The surface that this binder covers on the Leptospira protein MepB combines aromatic side chains, exposed backbone and a scattering of lysines and arginines. The 67-residue minibinder meets it with helices, a connecting loop and an acidic tail. All structures and binding outcomes described here are computed, not measured.

Target sequence: MQKETSILNSLPGALTEVNVLFSENCNIEIKDYQIEKESLDYNAASFNLNKKQVIFRLAKITPKKTGMFVTLWKRNRNQITIPFHKDDNVDLVIVEVRKSDRIGYFVFNKEILIEKGIITSSKEGKRGFRIYPLWELPSNKQAIASQTWQSHYFFEHTKINKGDRSRLRELINIKKSDNKAKI

Starting binder: MMTREELEEKAYQVFVEYRGDYPAAKILAKEWVAELSDDEVEELSKSDEALLNAFEKAYFVIDDDDN

Predicted complex (target, then binder):
């Protein structure tokens, strides 16, 4: 029997878990991935998901401060880092966070990142920001406010209930199938 | 007063001290300091706290410190 090529054999290990999130809850698969060569530590990948262009990043632990840190930049023609821009071909930014054996994903749309000053629109964006998965316990007001708005985009792997699945599908703009296929 | 190269290294070291080792910060500190005026280099050479705050405010969306 010939060696079977499958979606799992074609994905790098760094994308296996995030692909499971979408295959199990949304019945879609990652396509057309590219791995960032400069450093996997902060520019992990880009890929297509349900016709959406995705930028994928790994968050980093900041041991002296609550929450985690993620970088989000591109390079201009002169190889200088710049923030992403509202007109870039980017629909979603997905950030993986880990603590021990817990894995979580933030699935940000472009619109919220523009609103929060991360992606450039009328005001220049930023090259990184702090994120707070639900297992983090910030104590200052700004960090709590950040965790609050970010929580709407957060999904903990292995703890996806029916409401979470609906919310995830909505964020990636998957319309529910009509049940008219009977008879 | 520090040279630009010294300030770049200091910005990275202060970031590591207060935020943890984040290799991307070294790249960003170099690019950020290159955009500073000579007056800004002189002023930011005087205080580690001022240096960290200016660097983070320029390139990151961050919250106030917890502790």
């Amino acid at each position: 029997m010939q060696k079977e090529t499958s979606i799992l054999n074609s994905l790098p290990g760094a994308l296996t878990e995030v692909n499971v999130l979408f295959s199990e809850n949304c019945n879609i698969e990652i396509k057309d991935y590219q791995i960032e060569k400069e450093s996997l530590d902060y520019n992990a990948a880009s890929f297509n998901l349900n016709k959406k262009q995705v930028i994928f990043r790994l968050a980093k632990i900041t041991p002296k401060k609550t929450g985690m840190f993620v970088t989000l930049w591109k390079r201009n023609r002169n190889q200088i880092t710049i923030p992403f821009h509202k007109d870039d071909n980017v629909d979603l930014v997905i950030v993986e966070v880990r603590k021990s054996d817990r894995i979580g994903y933030f699935v940000f749309n472009k619109e919220i990142l523009i609103e929060k000053g991360i992606i450039t629109s009328s005001k220049e964006g930023k090259r990184g920001f702090r994120i707070y998965p639900l297992w983090e316990l910030p104590s200052n007001k700004q960090a709590i406010a950040s965790q609050t708005w970010q929580s709407h985009y957060f999904f903990e792997h292995t703890k996806i209930n029916k409401g979470d699945r609906s919310r995830l599908r909505e964020l990636i703009n998957i319309k529910k199938s009509d049940n008219k296929a009977k008879i | 007063m520090m040279t630009r190269e010294e300030l770049e290294e200091k910005a990275y070291q202060v970031f590591v001290e207060y935020r943890g080792d984040y290799p991307a910060a070294k790249i960003l500190a170099k690019e950020w300091v290159a955009e500073l005026s000579d007056d800004e280099v002189e002023e930011l050479s005087k205080s580690d706290e001022a240096l960290l705050n200016a660097f983070e405010k320029a390139y990151f969306v961050i919250d106030d410190d917890d502790n």

Each variant is compared with its parent, the best design up to that point.

Y18D with V61I improves predicted affinity. In the binder's first helix, Tyr18 only grazes target Lys64, whereas Asp18 forms a salt bridge with Lys65. In the tail, Ile61 keeps valine's contacts, reaches target Ile118 and adds a backbone hydrogen bond to Arg130. Either mutation may be responsible, and both carry forward.

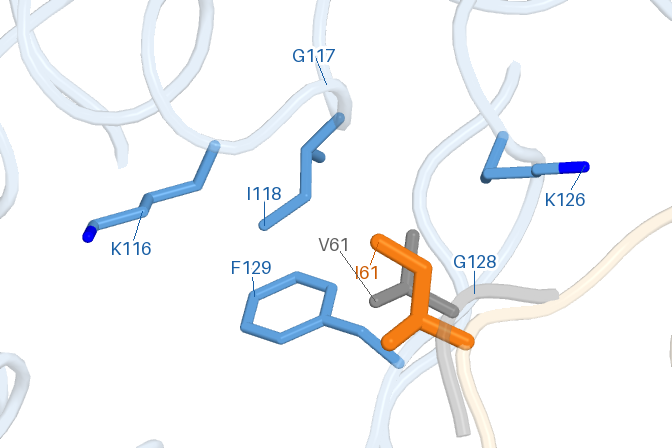
V61I beside target Ile118, Lys126 and Phe129, with the old side chain gray, the new one orange and target residues blue. The close-ups each come from a single predicted structure, whose polar contacts are dashed; the text goes by what most predictions agree on, which may be fewer bonds.

For E31R, predicted affinity is far lower than the parent's. Glu31, in the binder's second helix, pairs with target Arg75 and hydrogen-bonds to Thr81. Arginine yields no reliable binding arrangement, plausibly because attraction to Arg75 becomes repulsion.

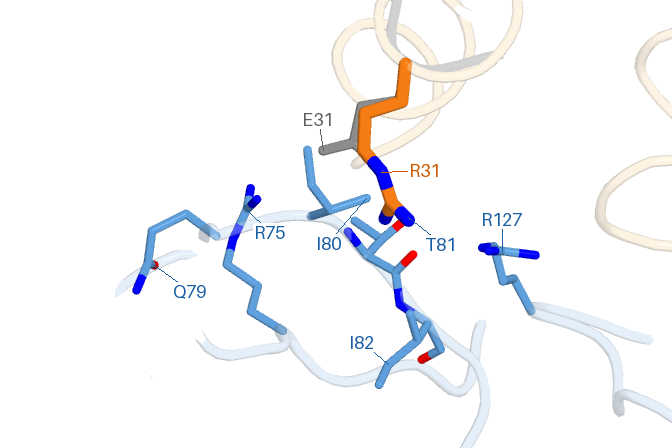
E31R laid onto the parent's pose, near target Arg75, Ile80 and Thr81.

A24P appears inconsequential for predicted binding. The binder's loop residue Ala24 rests against target Trp73 and hydrogen-bonds through its backbone to Tyr42. Proline merely brushes Trp73, suggesting that the bond is dispensable. The parent stays.

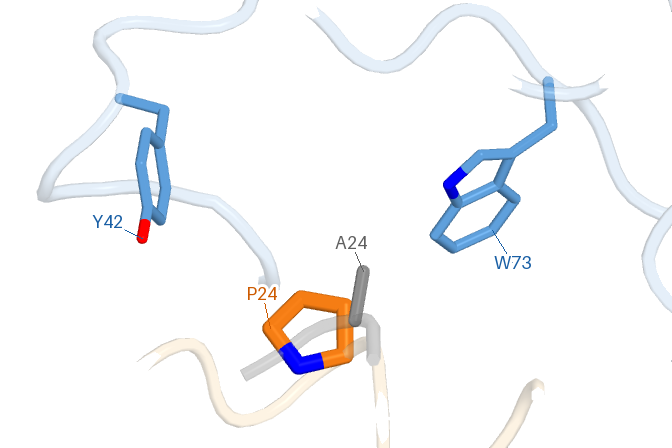
A24P beside target Tyr42 and Trp73.

The F60Y variant looks, as modelled, like a worse binder than the parent. In the binder's tail, Phe60 nestles against target Phe69, Arg127 and Gly128. With tyrosine the placement becomes uncertain, perhaps because this niche accommodates a hydroxyl poorly.

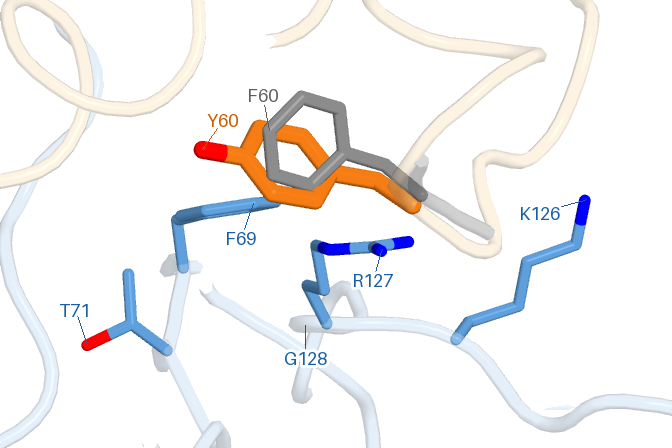
F60Y beside target Phe69, Arg127 and Gly128.

R19D with Y59D is predicted to render the binder far less potent. Its first-helix Arg19 lies near the like charges of target Lys65 and Arg130, while its fourth-helix Tyr59 holds target Arg127 through packing and backbone hydrogen bonding. Acids might seem suited to both places, yet no dependable complex emerges, and neither mutation can be blamed alone.

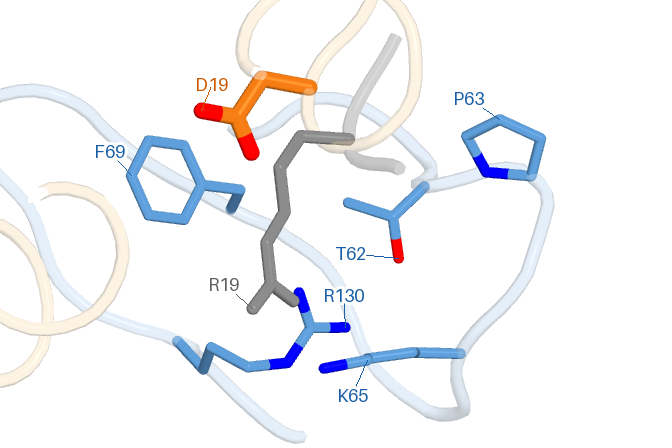
R19D laid onto the parent's pose, near target Lys65 and Arg130.

Y22Q is expected to leave the binder holding on more tightly. The binder's loop residue Tyr22 contacts target Tyr42, Lys60, Phe69 and Thr71, with hydrogen bonds to the backbone. Glutamine keeps only the packing against Phe69, so the contacts do not explain the gain. This variant becomes the parent.

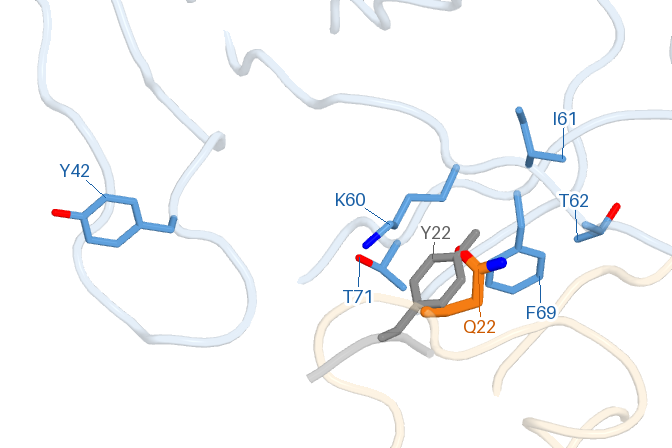
Y22Q among target Tyr42, Lys60, Phe69 and Thr71.

Q22L greatly weakens predicted affinity. The binder's Gln22 lies against target Phe69, seemingly a good neighbour for leucine, but the variant cannot be placed with confidence. The polar amide may matter in ways its contacts do not reveal.

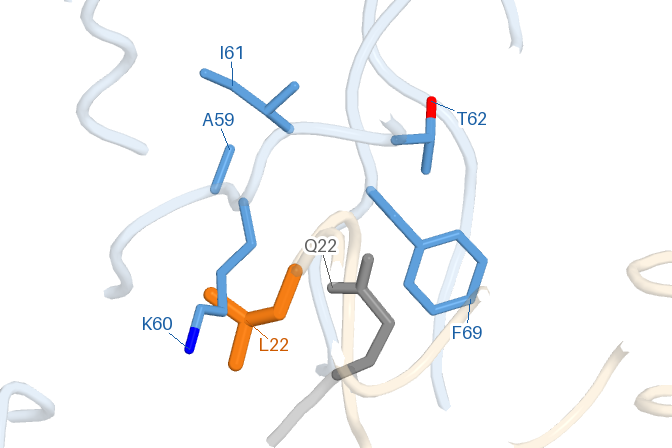
Q22L laid onto the parent's pose, near target Lys60 and Phe69.

For Q22L with I61W, computed affinity is lower than the parent's. Here the binder's Leu22 settles against target Lys60 and Thr71 instead of Phe69. Its Trp61 reaches target Lys116 and Trp149 but loses the backbone bond to Arg130. The penalty is milder than with Q22L alone, so tryptophan need not be harmful itself.

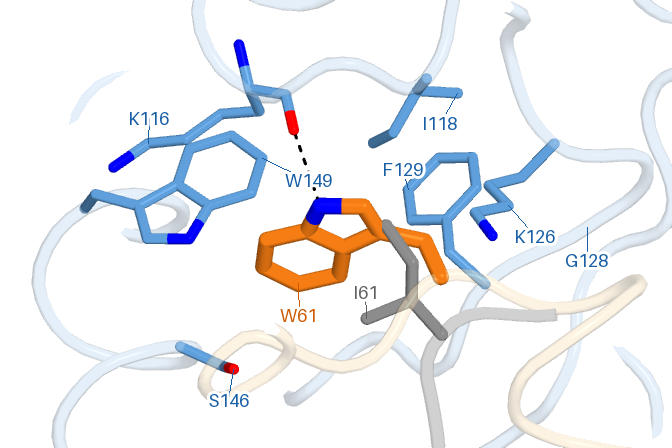
I61W among target Lys116, Ile118, Phe129 and Trp149.

F60D appears severely detrimental to predicted binding. The binder loses the ring that lies against target Phe69, Arg127 and Gly128, and no trustworthy arrangement remains. Together with F60Y, this suggests a need for a nonpolar group, despite the nearby arginine.

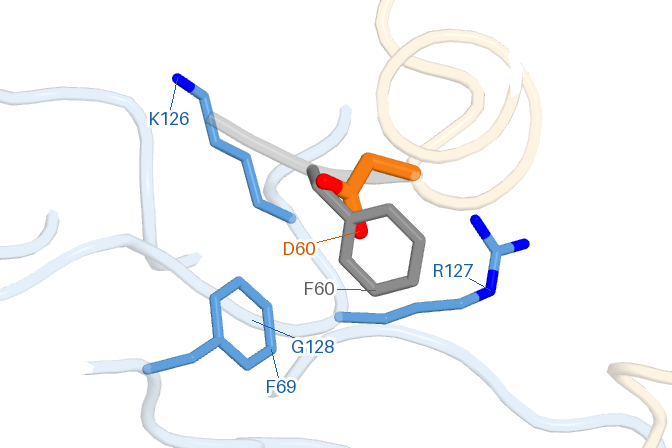
F60D beside target Phe69, Arg127 and Gly128.

The R19Y variant looks, in prediction, like a far better binder than the parent. The binder's Arg19 sits close to positively charged target Lys65 and Arg130. Tyrosine instead packs against target Thr62 and Lys65, and binder Asp18 also gains packing on Lys65. Relief of repulsion and a closer fit probably both contribute, and the mutation is kept.

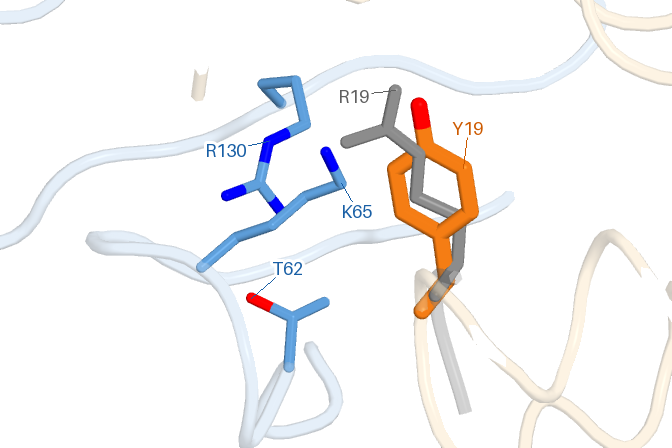
R19Y beside target Thr62, Lys65 and Arg130.

I27Y with D63Q renders the modelled binder far less potent. Its second-helix Ile27 touches target Leu40, and its tail residue Asp63 hydrogen-bonds to target Tyr132 and Ser146. The variant docks differently, with Tyr27 lacking a steady partner and Gln63 just skimming target Lys123. Losing the aspartate's bonds is a plausible cause, though the two effects cannot be separated.

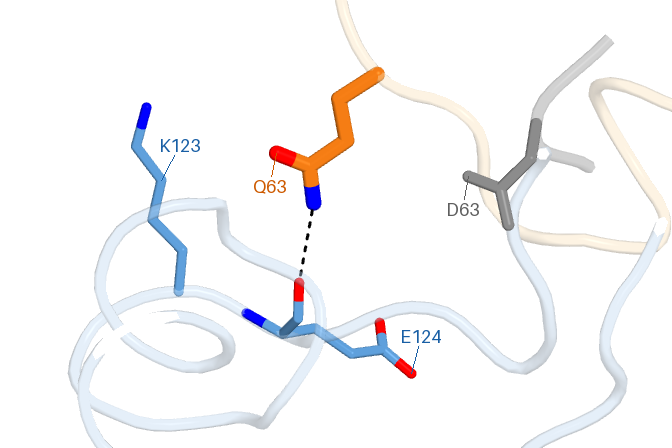
D63Q near target Lys123 and Glu124, with the parent laid onto the new pose.

I27N probably leaves binding about as tight, according to the prediction. The binder trades isoleucine's contact with target Leu40 for a hydrogen bond to Thr81, and its Asp21 gains a backbone bond to target Lys60 while its Leu28 leaves target Trp73. These changes may cancel, and isoleucine is retained.

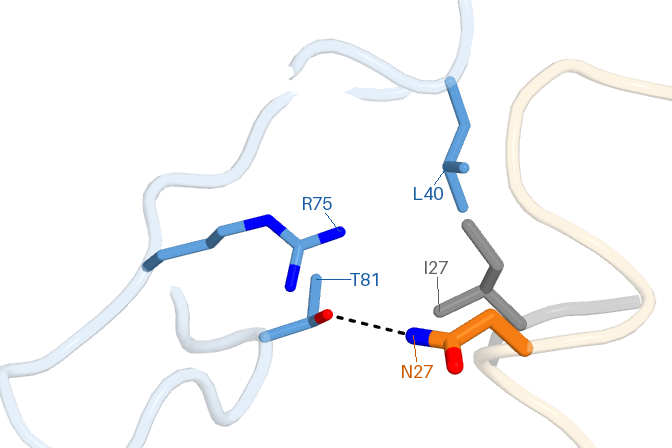
I27N beside target Leu40, Arg75 and Thr81.

A24D sharply weakens predicted affinity. In this parent, Ala24 fits against target Thr71 and Trp73. With aspartate, which scarcely reaches target Thr81, the binder shifts, and its Asp18 and Tyr19 lose their packing on target Lys65. Since proline is tolerated, burying a charge is the likely difficulty.

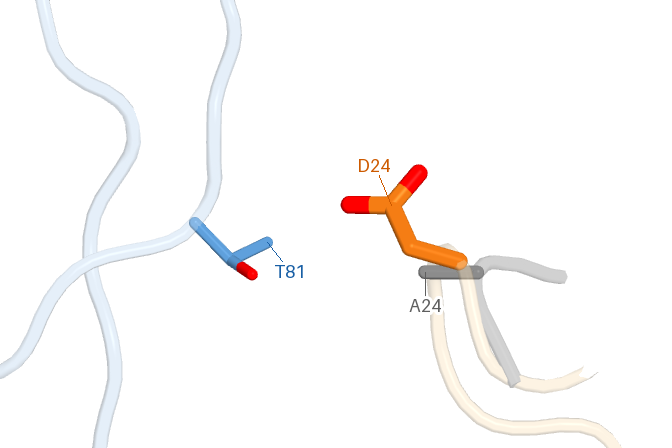
A24D near target Thr81, with the parent laid onto the new pose.

For D18Y with D21E, predicted affinity is lower. Restoring the binder's Tyr18 replaces a salt bridge and packing at target Lys65 with glancing contacts, while either acid at loop position 21 hardly meets target Lys60. The lost bridge is the likelier cause, but no variant isolates it.

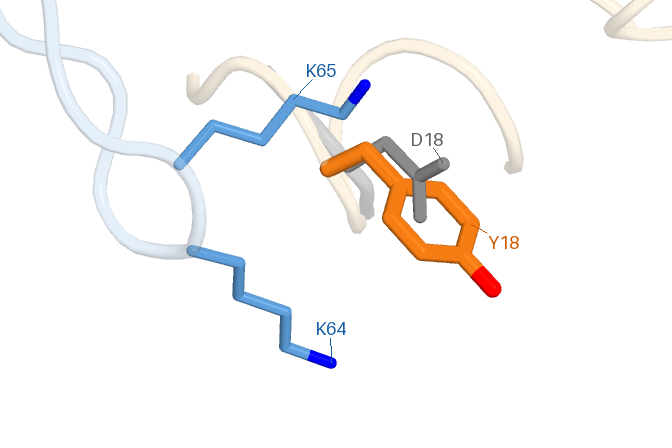
D18Y beside target Lys64 and Lys65.

Q22E with L28S appears strongly detrimental to modelled binding. At binder position 22, glutamine's packing against target Lys60 and Phe69 gives way to a salt bridge with Lys60 and a hydrogen bond to Thr71. In the second helix, serine forfeits most of Leu28's contact with target Trp73, Thr81 and Arg127. Lost packing may outweigh the new polar bonds, though either mutation could be at fault.

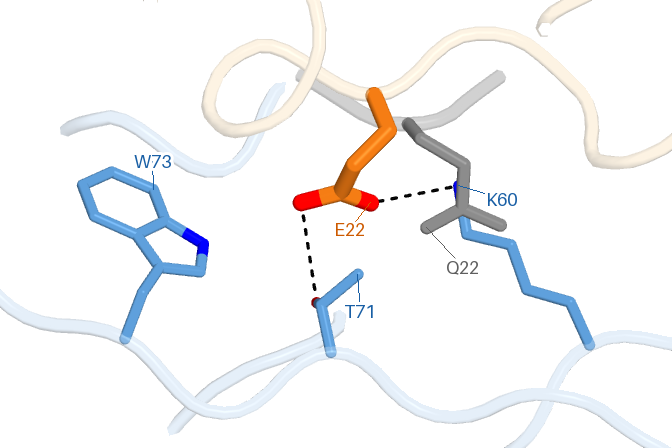
Q22E near target Lys60, Thr71 and Trp73, with the parent laid onto the new pose.

The Y59V variant is predicted to be a far worse binder than the parent. The binder's Tyr59 grips target Arg127, whereas valine contacts target Phe69 instead, and binder Glu31 loses its bridge to target Arg75. The tyrosine may therefore help to position the wider interface.

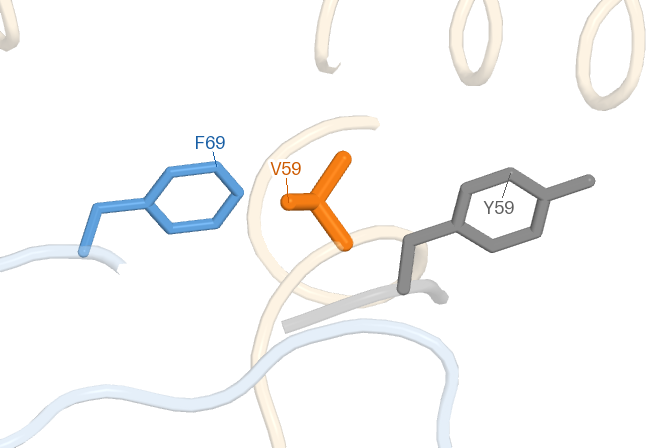
Y59V near target Phe69, with the parent laid onto the new pose.

Q22S is computed to render the binder less potent. Its Gln22 packs against target Lys60 and Phe69, but serine makes only faint contact with Asp41 and Lys60, and binder Pro23 also loses its packing on Lys60. Polarity without sufficient reach seems inadequate here.

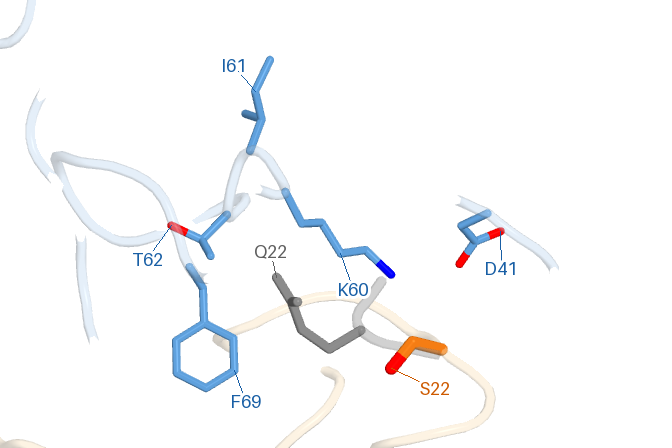
Q22S near target Asp41, Lys60 and Phe69.

E31D is expected to leave the binder attached more tightly. The shorter acid keeps glutamate's hydrogen bonds to target Thr81 and contact with Ile80, but gives up the Arg75 salt bridge. Elsewhere, binder Glu35 pairs with target Arg127, and the backbone of binder Pro23 bonds to target Thr71, which may more than repay the loss. The mutation is kept.

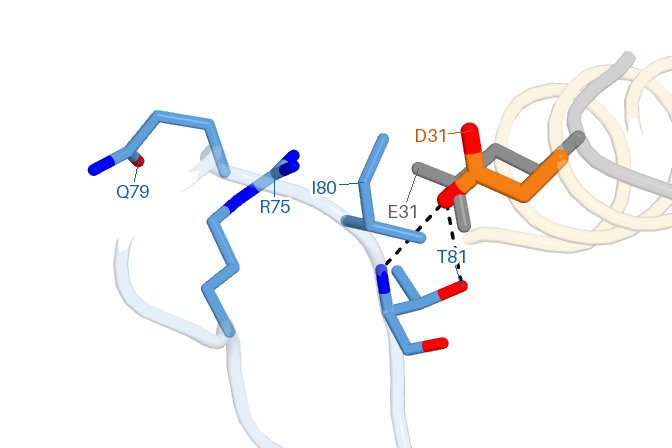
E31D beside target Arg75, Ile80 and Thr81.

The best design overall carries Y18D, R19Y, Y22Q, E31D and V61I. Its interface is modelled with confidence, and it is predicted to bind far better than the starting binder.

Final sequence: MMTREELEEKAYQVFVEDYGDQPAAKILAKDWVAELSDDEVEELSKSDEALLNAFEKAYFIIDDDDN

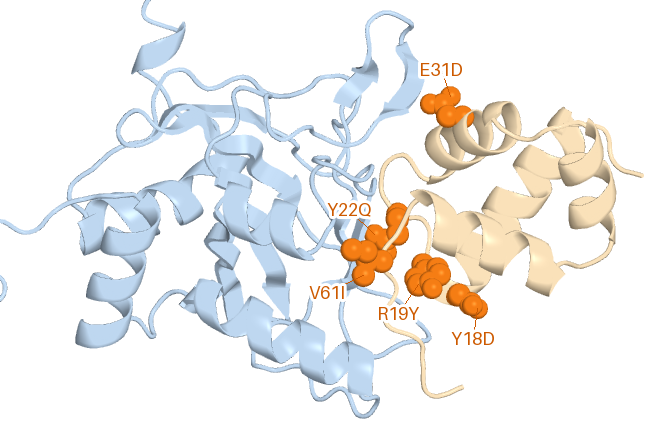
The final complex, with the target pale blue, the binder pale orange and side chains that differ from the start as orange spheres.

Against MepB, the predictions favor a binder that combines aromatic packing with carefully placed acids. Binder Tyr19 lies along target Lys65 and Arg130, binder Tyr59 against target Arg127, and binder Phe60 against target Phe69. Position 24 suits a small nonpolar residue, position 22 favors glutamine among the residues tried, and position 31 prefers a short acid bonded to target Thr81. The binder's Asp18, Leu28, Ile61 and Asp63 also seem worth keeping, although that evidence comes from paired mutations, and its backbone at 59 and 61 is best left paired with the target's.

The predictions disfavor positive charge at binder positions 19 and 31, a hydroxyl on the ring at 60, and loss of the ring at 59. Although the surface is rich in positive charge, they also argue against acids at 24 and 60, where nonpolar fit appears to count for more.